Mutation notes: a minibinder for a Solanaceae DUF952 domain-containing protein

The surface that this binder covers is a mostly greasy patch on the target, where helix residues and aromatic side chains lie beside a more polar loop. The target is a DUF952 domain-containing protein from Solanaceae, and the sequence used may be one domain of it. The binder is a 71-residue helical minibinder. Everything below, structures and binding effects alike, was computed, and nothing was measured.

Target sequence: MTEREGADVSEELVYRISTMEEWELMQKTGSTFGGDLDRTTGFIHLSKLDQVQPTLLNFFLNVKDDLYLLQIDAKKLGNGLVYEAVGDTNVFPHFYGPSWSFSPLPLDTVIKGEKLVVSDGKFVCSMLS

Starting binder sequence: MSDEEKIEELLEYLIKVYIELRKKGVSDEEARFEVKRMMMEYLKENGIVVDSYQFGYMLVYVLEEAEEAMQ

Here is the predicted structure of the unmutated complex.
Amino acid sequence: MTEREGADVSEELVYRISTMEEWELMQKTGSTFGGDLDRTTGFIHLSKLDQVQPTLLNFFLNVKDDLYLLQIDAKKLGNGLVYEAVGDTNVFPHFYGPSWSFSPLPLDTVIKGEKLVVSDGKFVCSMLS
Amino acid sequence: MSDEEKIEELLEYLIKVYIELRKKGVSDEEARFEVKRMMMEYLKENGIVVDSYQFGYMLVYVLEEAEEAMQ
Repeated sequence: MTEREGADVSEELVYRISTMEEWELMQKTGSTFGGDLDRTTGFIHLSKLDQVQPTLLNFFLNVKDDLYLLQIDAKKLGNGLVYEAVGDTNVFPHFYGPSWSFSPLPLDTVIKGEKLVVSDGKFVCSMLS
Repeated sequence: MSDEEKIEELLEYLIKVYIELRKKGVSDEEARFEVKRMMMEYLKENGIVVDSYQFGYMLVYVLEEAEEAMQ
């Protein structure tokens, strides 16, 4: 994958699925380097709104920490926000620092964080109606 | 062969690729980049659709297994 797909795809909001530990530390320090997944891939993983529930169900059901959904102002991420696909067509927003560096996601880009709870087999918060 | 079986074989192969690159003196950063690139290319060439999170966890698995095997 050598070219960003979806450079013309813009959203006002993107989302971070975060553990309570990450969210609490981010609020104390002003940013987050994410977790092992993010460090290993070299970018902070984000989601479009319609990707949040499927991602939670596919990858976060067995996470033991409480989860928070962070709503993020995409404009504040600037050129660091890149929509990229793996395989066929499903682009996800990723956050990079300058020159594709691994850089922490700033707290001041976060509009709000809400705790996710599981109800009737789905994750629930006000942002996921 | 199912997409899941193709992925399993790919991951085992990439573990070996990472180890071989390191044995040849390729840095950790360069070897990780090459394995990531090869994984992306294979998935695209084979029409295997994974989302960004699944891709990330696959890469974590390869690197953790490779590092463990090299200890």

On the target, the patch includes Leu37, Thr40 and Thr41 on one helix, Thr55 and Phe59 on another, and Phe92 and His94 on a strand. His45, Phe60, Val86 and Asp88 lie in loops. In the starting model, the binder met this surface with its second and third helices and the loop between them. Tyr53, Tyr57, Leu59 and Val60 on the third helix packed against the target's helices, Val49 and Val50 in the loop lay against Asp88 and Val86, and Lys36 on the second helix reached the target's backbone. This design was the first template. Each step below changed one binder residue in the template of the time.

The first step put glutamate in place of Tyr53. This tyrosine, near the start of the binder's third helix, packed on the target's Leu37, His45, Thr55, Phe59, Phe60 and Phe92. According to the structural model, the mutation strongly decreased binding to the target, and the template was kept. The model gave no reliable placement for Glu53, so its contacts cannot be read. A likely reason is that a charged, non-aromatic side chain is a poor substitute in such a greasy, aromatic pocket.

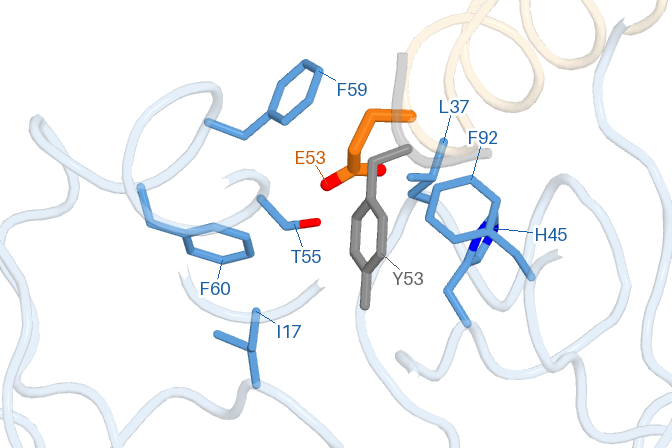
Glutamate (orange) in place of the binder's Tyr53 (gray), with target residues Ile17, Leu37, His45, Thr55, Phe59, Phe60 and Phe92 in blue. Throughout, dashed lines are the polar contacts of just the one model drawn; the text counts only contacts that most of the models share.

The next step was alanine in place of Lys36. This lysine, on the binder's second helix, made a hydrogen bond from its side chain to the backbone of the target's Thr41. The mutation was predicted to impair binding severely, and the template stayed as it was. Here too the modelled interface was too uncertain to interpret. Alanine has no polar group in its side chain, so it could not have replaced the lysine's hydrogen bond, which may be part of the cause.

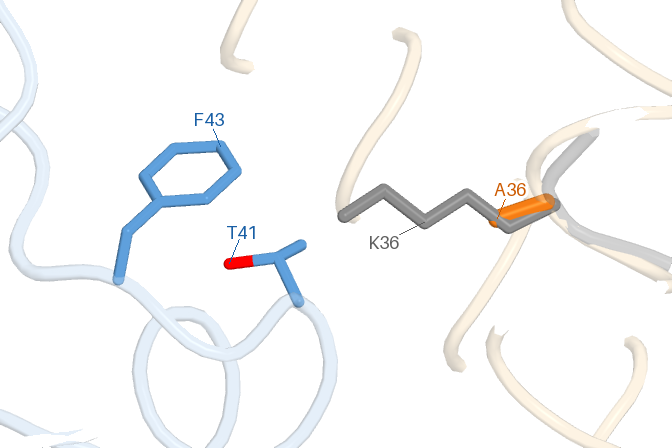
Alanine in place of the binder's Lys36, shown with the target's Thr41 and Phe43.

Serine then took the place of Gly56, on the binder's third helix. With no side chain, the glycine only just came within reach of the target's Leu37 and Thr41. In comparison to the template, the binder carrying this mutation showed essentially no change in predicted affinity, and it was not carried forward. Ser56 packed on Leu37 and hydrogen-bonded to His45. Elsewhere, binder residues Arg32, Phe33 and Lys36 gained contacts with Thr40, Trp100 and Tyr96, while Gln54 lost its packing on Phe59 and Leu59 its packing on Thr40. These gains and losses may have offset each other.

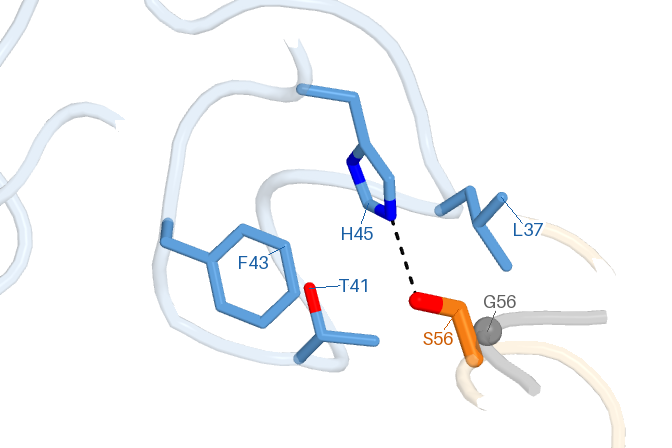
Serine in place of the binder's Gly56, shown with the target's Leu37, Thr41, Phe43 and His45.

The following step returned to Tyr53, this time with histidine in its place. The tyrosine's contacts were those described for the glutamate mutation. When introduced into this binder, histidine was predicted to impair binding, though less drastically than glutamate had, and the template did not change. His53 kept every packing contact except the one with Phe92. Histidine is aromatic but smaller and more polar than tyrosine, so it probably filled this greasy pocket less well.

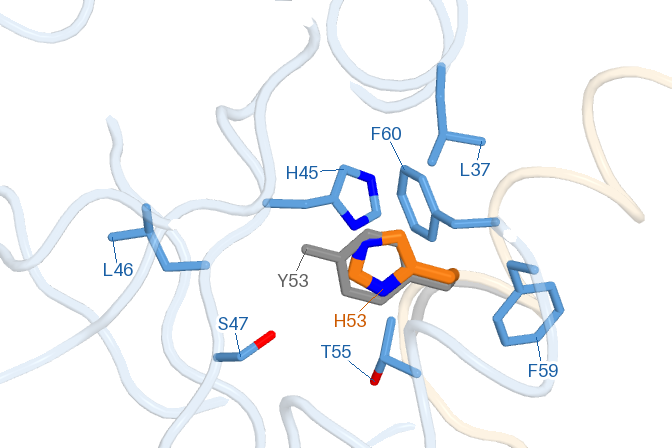
Histidine in place of the binder's Tyr53, shown with the target's Leu37, His45, Leu46, Ser47, Thr55, Phe59 and Phe60.

Asparagine in place of Val49 was a change in the binder's loop, where the valine packed on the target's Asp88. Carrying this mutation, the binder was predicted to form a much stronger interaction with the target than the template did, and it became the new template. Asn49 packed on Gly87 and Asn90, and its side chain hydrogen-bonded to the backbone of Asp88, Thr89 and Asn90 and to the side chains of Asp88 and Thr89. Lys36 also gained a hydrogen bond to Tyr96, Met40 packed on Glu84, and the backbones of Val50 and the target's Val86 became bonded, while Leu59 lost its contact with Thr40. The likely reason is polarity: asparagine can hydrogen-bond to this polar target loop, and valine's side chain cannot.

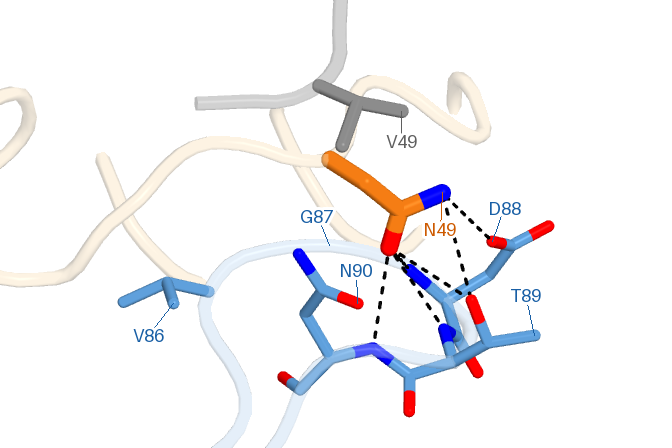
Asparagine in place of the binder's Val49, shown with the target's Val86, Gly87, Asp88, Thr89 and Asn90.

Tyrosine in place of Asp51 came next, built on the Asn49 template. Asp51, in the same loop, hydrogen-bonded to the target's Thr55 and packed on Thr55, Phe59 and Phe92. According to the structural model, the mutation greatly decreased binding, so Asp51 was retained. Tyr51 packed on Pro54, Phe59 and Phe92 but lost the bond to Thr55. Lys36 also lost Tyr96, Met40 lost Glu84, and Asn49 no longer packed on Gly87. The tyrosine's bulk may have disturbed the neighbouring contacts.

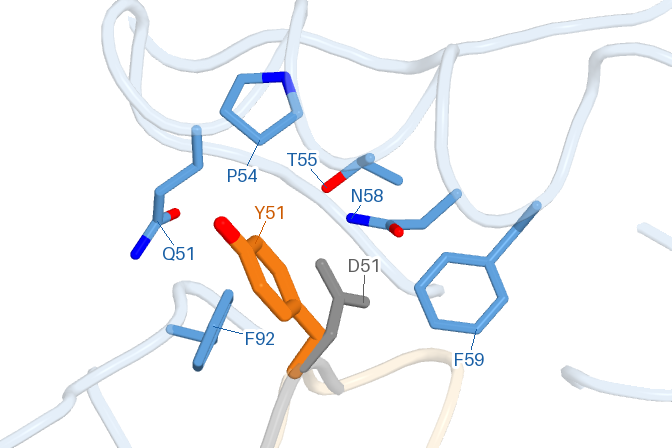
Tyrosine in place of the binder's Asp51, shown with the target's Gln51, Pro54, Thr55, Asn58, Phe59 and Phe92.

Arginine in place of Lys36 kept the positive charge on the second helix. In this template the lysine bonded both to the backbone of the target's Thr41 and to Tyr96. The mutation appeared to impair predicted binding, and the template was kept. Arg36 held on to the Thr41 backbone but lost the bond to Tyr96. Charge alone therefore seems not to be enough here, and the larger arginine may fit less well.

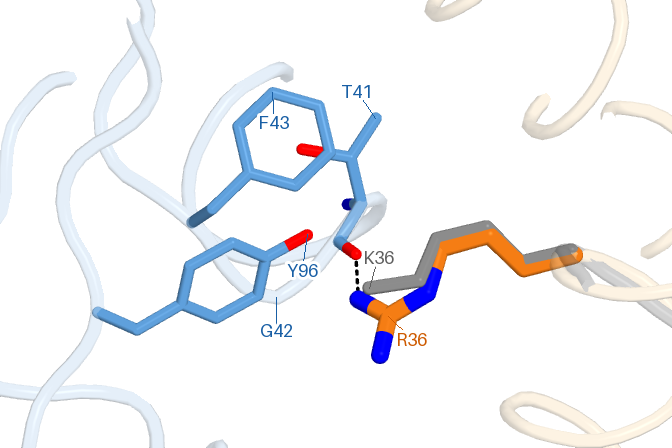
Arginine in place of the binder's Lys36, shown with the target's Thr41, Gly42, Phe43 and Tyr96.

A further mutation at position 51 put glutamate in place of the aspartate, which still bonded to Thr55 and packed on Thr55, Phe59 and Phe92. In comparison to the template, the binder with Glu51 showed a large predicted loss of affinity, and Asp51 stayed. Glu51 hydrogen-bonded to the target's Asn58 instead of Thr55 and still packed on the two phenylalanines, but Asn49 lost several of its contacts with Gly87, Asp88 and Asn90. The charge was unchanged, so the extra length of glutamate is the likelier problem.

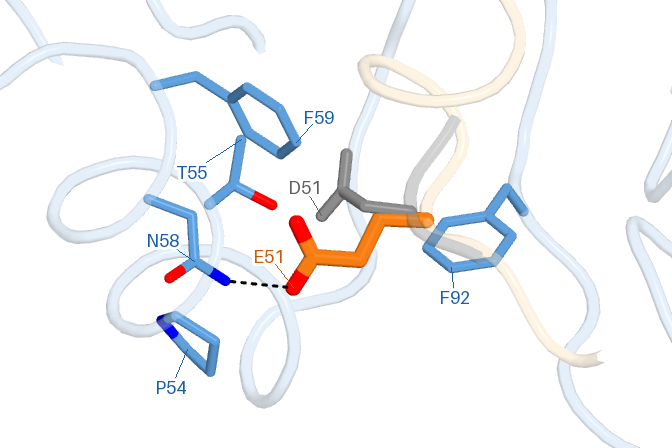
Glutamate in place of the binder's Asp51, shown with the target's Pro54, Thr55, Asn58, Phe59 and Phe92.

Asparagine in place of Met40 changed a second-helix residue that packed on the target's Glu84. When introduced into this binder, the mutation was predicted to impair binding, and the methionine was kept. Asn40 hydrogen-bonded to the backbone of Ala85 and Gly87, and binder residues Leu43, Lys44 and Ile48 gained contacts with Gly87 and Asp88. In exchange, Asn49 lost its packing on Gly87 and its bond to the Asp88 side chain, and the backbone bond between Val50 and Val86 broke. The new polar contacts apparently did not make up for these losses.

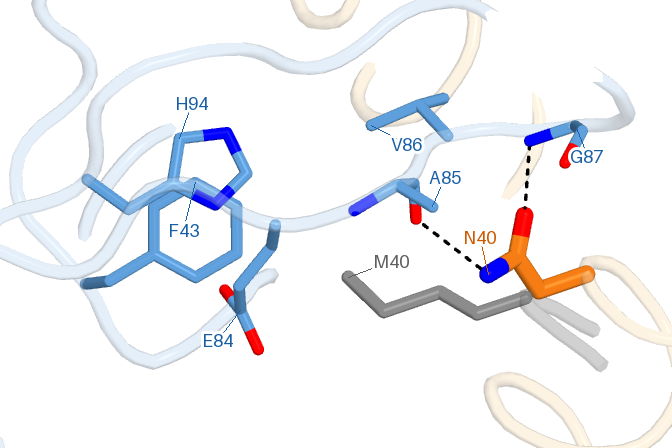
Asparagine in place of the binder's Met40, shown with the target's Phe43, Glu84, Ala85, Val86, Gly87 and His94.

Asparagine in place of Leu43 was another swap of a greasy second-helix residue for a polar one. The leucine sat at the edge of the interface, only just reaching the target's Val86, Gly87 and Asp88. Carrying this mutation, the binder was predicted to interact far more weakly with the target than the template did, and Leu43 remained. Asn43 bonded to the backbone of Val86, but Lys36 lost Tyr96, Met40 moved from Glu84 to Val86, and Asn49 lost its packing on Gly87. Arg32 also came close to the target's Arg39, a meeting of like charges. The contacts suggest a disturbed interface but do not fully explain so large a drop.

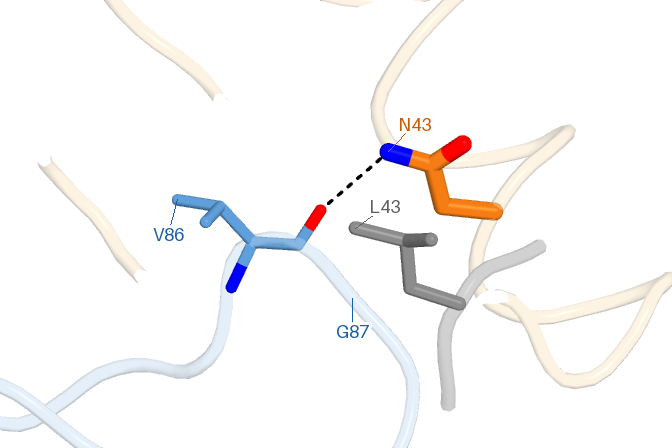
Asparagine in place of the binder's Leu43, shown with the target's Val86 and Gly87.

Leucine in place of Asp51 removed the charge and the hydrogen bond to Thr55. According to the structural model, it left binding about the same, and the template kept its aspartate. Leu51 packed on the target's Pro54, Asn58, Phe59 and Phe92. Arg32 gained a bond to the backbone of Thr40, Phe55 packed on Phe43, and Lys36 lost the backbone of Thr41. Greasy contact with the phenylalanines may have made up for the lost polar one, without the bulk of a tyrosine.

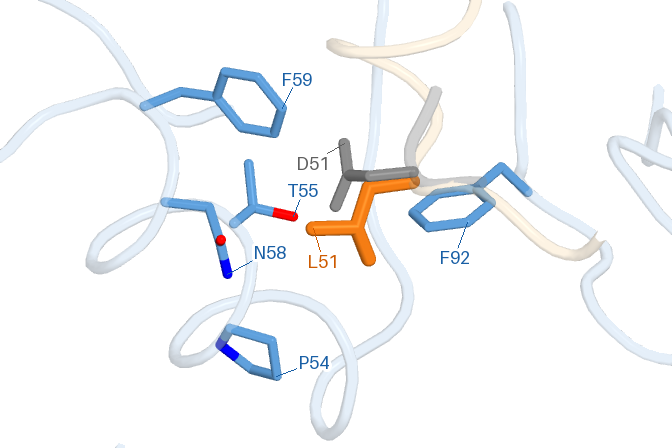
Leucine in place of the binder's Asp51, shown with the target's Pro54, Thr55, Asn58, Phe59 and Phe92.

Methionine in place of Gly56 put a long side chain where the glycine only just approached Leu37 and Thr41. The mutation appeared to impair predicted binding severely and was not kept. Met56 did pack on Leu37 and His45, and Lys36 formed a salt bridge with Glu84. However, Lys36 lost the backbone of Thr41, and Asn49 lost its packing on Gly87 and its bond to the backbone of Asn90. Methionine was probably too large for this close approach.

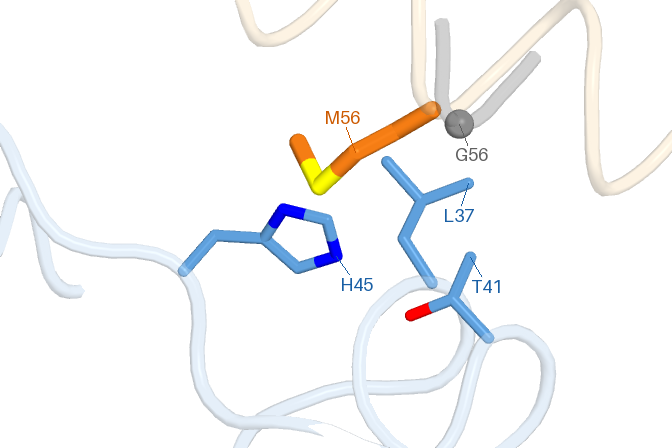
Methionine in place of the binder's Gly56, shown with the target's Leu37, Thr41 and His45.

Serine in place of Gly56 was then tried on the Asn49 template, having earlier been tested with Val49 present. In comparison to the template, the binder carrying it showed a predicted gain in affinity, and it became the new template, with both Asn49 and Ser56. Ser56 packed on Leu37 and hydrogen-bonded to His45, as it had before. A small polar side chain seems to suit this spot, but the contacts do not show why it helped here and not in the earlier template.

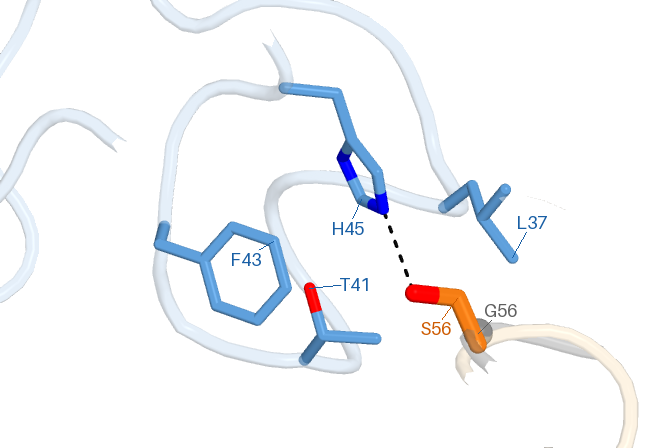
Serine in place of the binder's Gly56 in the Asn49 template, shown with the target's Leu37, Thr41, Phe43 and His45.

Asparagine in place of Leu59 changed a third-helix residue that packed on the target's Thr41. When introduced into this binder, the mutation was predicted to impair binding greatly, and Leu59 stayed. Asn59 made no lasting contact with the target. Phe33 also lost Trp100, Lys36 lost its packing on Phe43, and Asn49 lost its packing on Gly87. The loss of a greasy side chain at this point is a plausible cause.

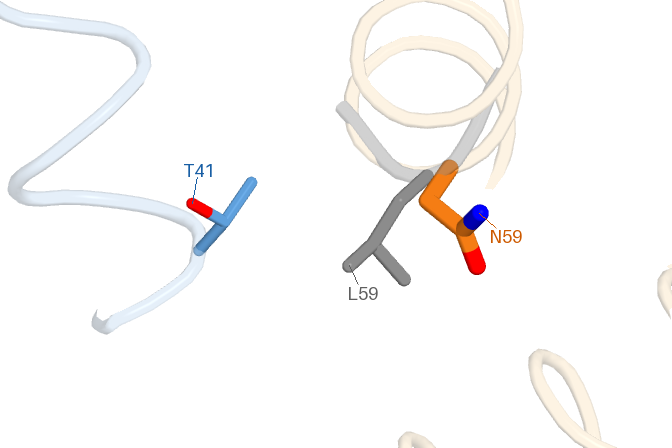
Asparagine in place of the binder's Leu59, shown with the target's Thr41.

Serine in place of Ile48 altered the start of the loop, where the isoleucine lay just within reach of the target's Val86 and Gly87. Carrying this mutation, the binder was predicted to interact more weakly with the target than the template did, and Ile48 was kept. The backbone at Ser48 bonded to that of Asp88, and Met40 and Lys44 packed on Val86 and Ala85. Asn49, however, lost contacts with Gly87, Asp88 and Asn90, which may account for the decline.

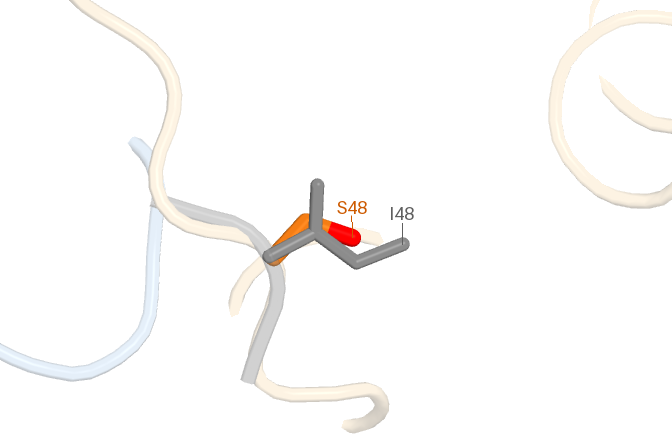
Serine in place of the binder's Ile48, with no target residue close enough to be drawn.

Leucine in place of Ser52 changed the first turn of the third helix, where the serine packed on the target's Phe92 and hydrogen-bonded to His94. According to the structural model, the mutation strongly decreased binding, and Ser52 was retained. Leu52 still packed on Phe92 but could not bond to His94. Lys36 gained a salt bridge with Glu84, and Glu29 packed on Ser101, yet Asn49 again lost several contacts with its loop. Losing the serine's polar group is a likely part of the cause.

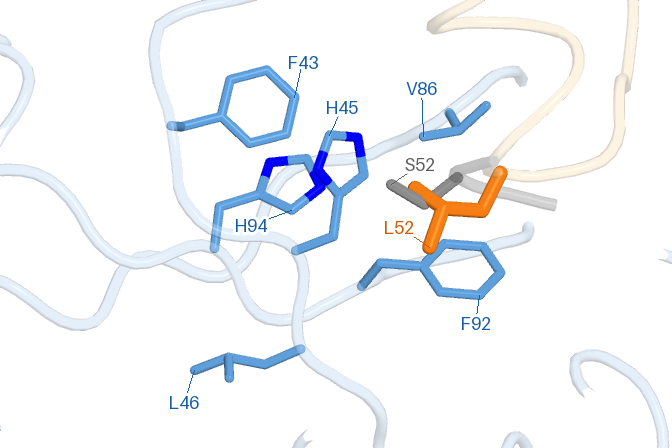
Leucine in place of the binder's Ser52, shown with the target's Phe43, His45, Leu46, Val86, Phe92 and His94.

The best design overall was therefore the template with asparagine at 49 and serine at 56. It was predicted to bind far better than the starting binder, with the larger gain coming at the asparagine step.

Final binder sequence: MSDEEKIEELLEYLIKVYIELRKKGVSDEEARFEVKRMMMEYLKENGINVDSYQFSYMLVYVLEEAEEAMQ

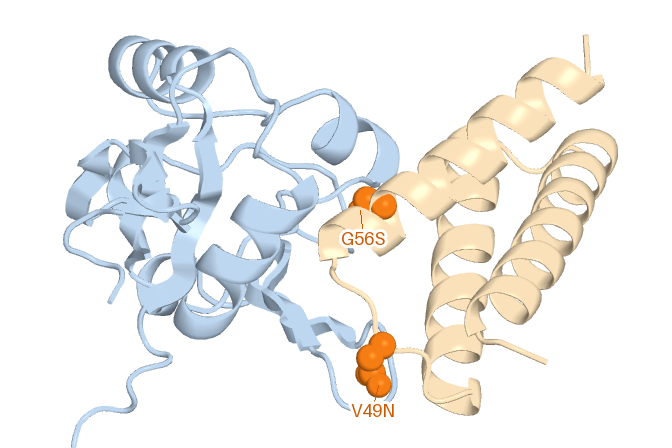
The whole final complex, with the target in pale blue, the binder in pale orange and the side chains that differ from the start as orange spheres.

For this target, the predictions favor a binder that matches a greasy patch and a polar loop at once. Position 53 wants a large aromatic side chain: tyrosine did better than histidine, and much better than glutamate. Position 59 favors a greasy residue over asparagine, and the same held at 40 and 43, though less is clear about why. Position 49 favors a side chain that can hydrogen-bond to the target's loop from Asp88 to Asn90, and asparagine did this well. Many of the weaker variants also lost some of those contacts, so a change nearby is worth checking for its effect on them. Position 36 favors lysine, as arginine was worse and alanine far worse. Position 52 favors serine, which can reach His94. At 51, aspartate and leucine were about equal, while glutamate and tyrosine were much worse, so the fit seems to matter more there than charge. Position 56 favors something small: serine helped once Asn49 was present, and methionine was costly. What the predictions advise against is bulk at 56, charge in the aromatic pocket around 53, and the assumption that a new hydrogen bond will pay for greasy contacts given up at the edge.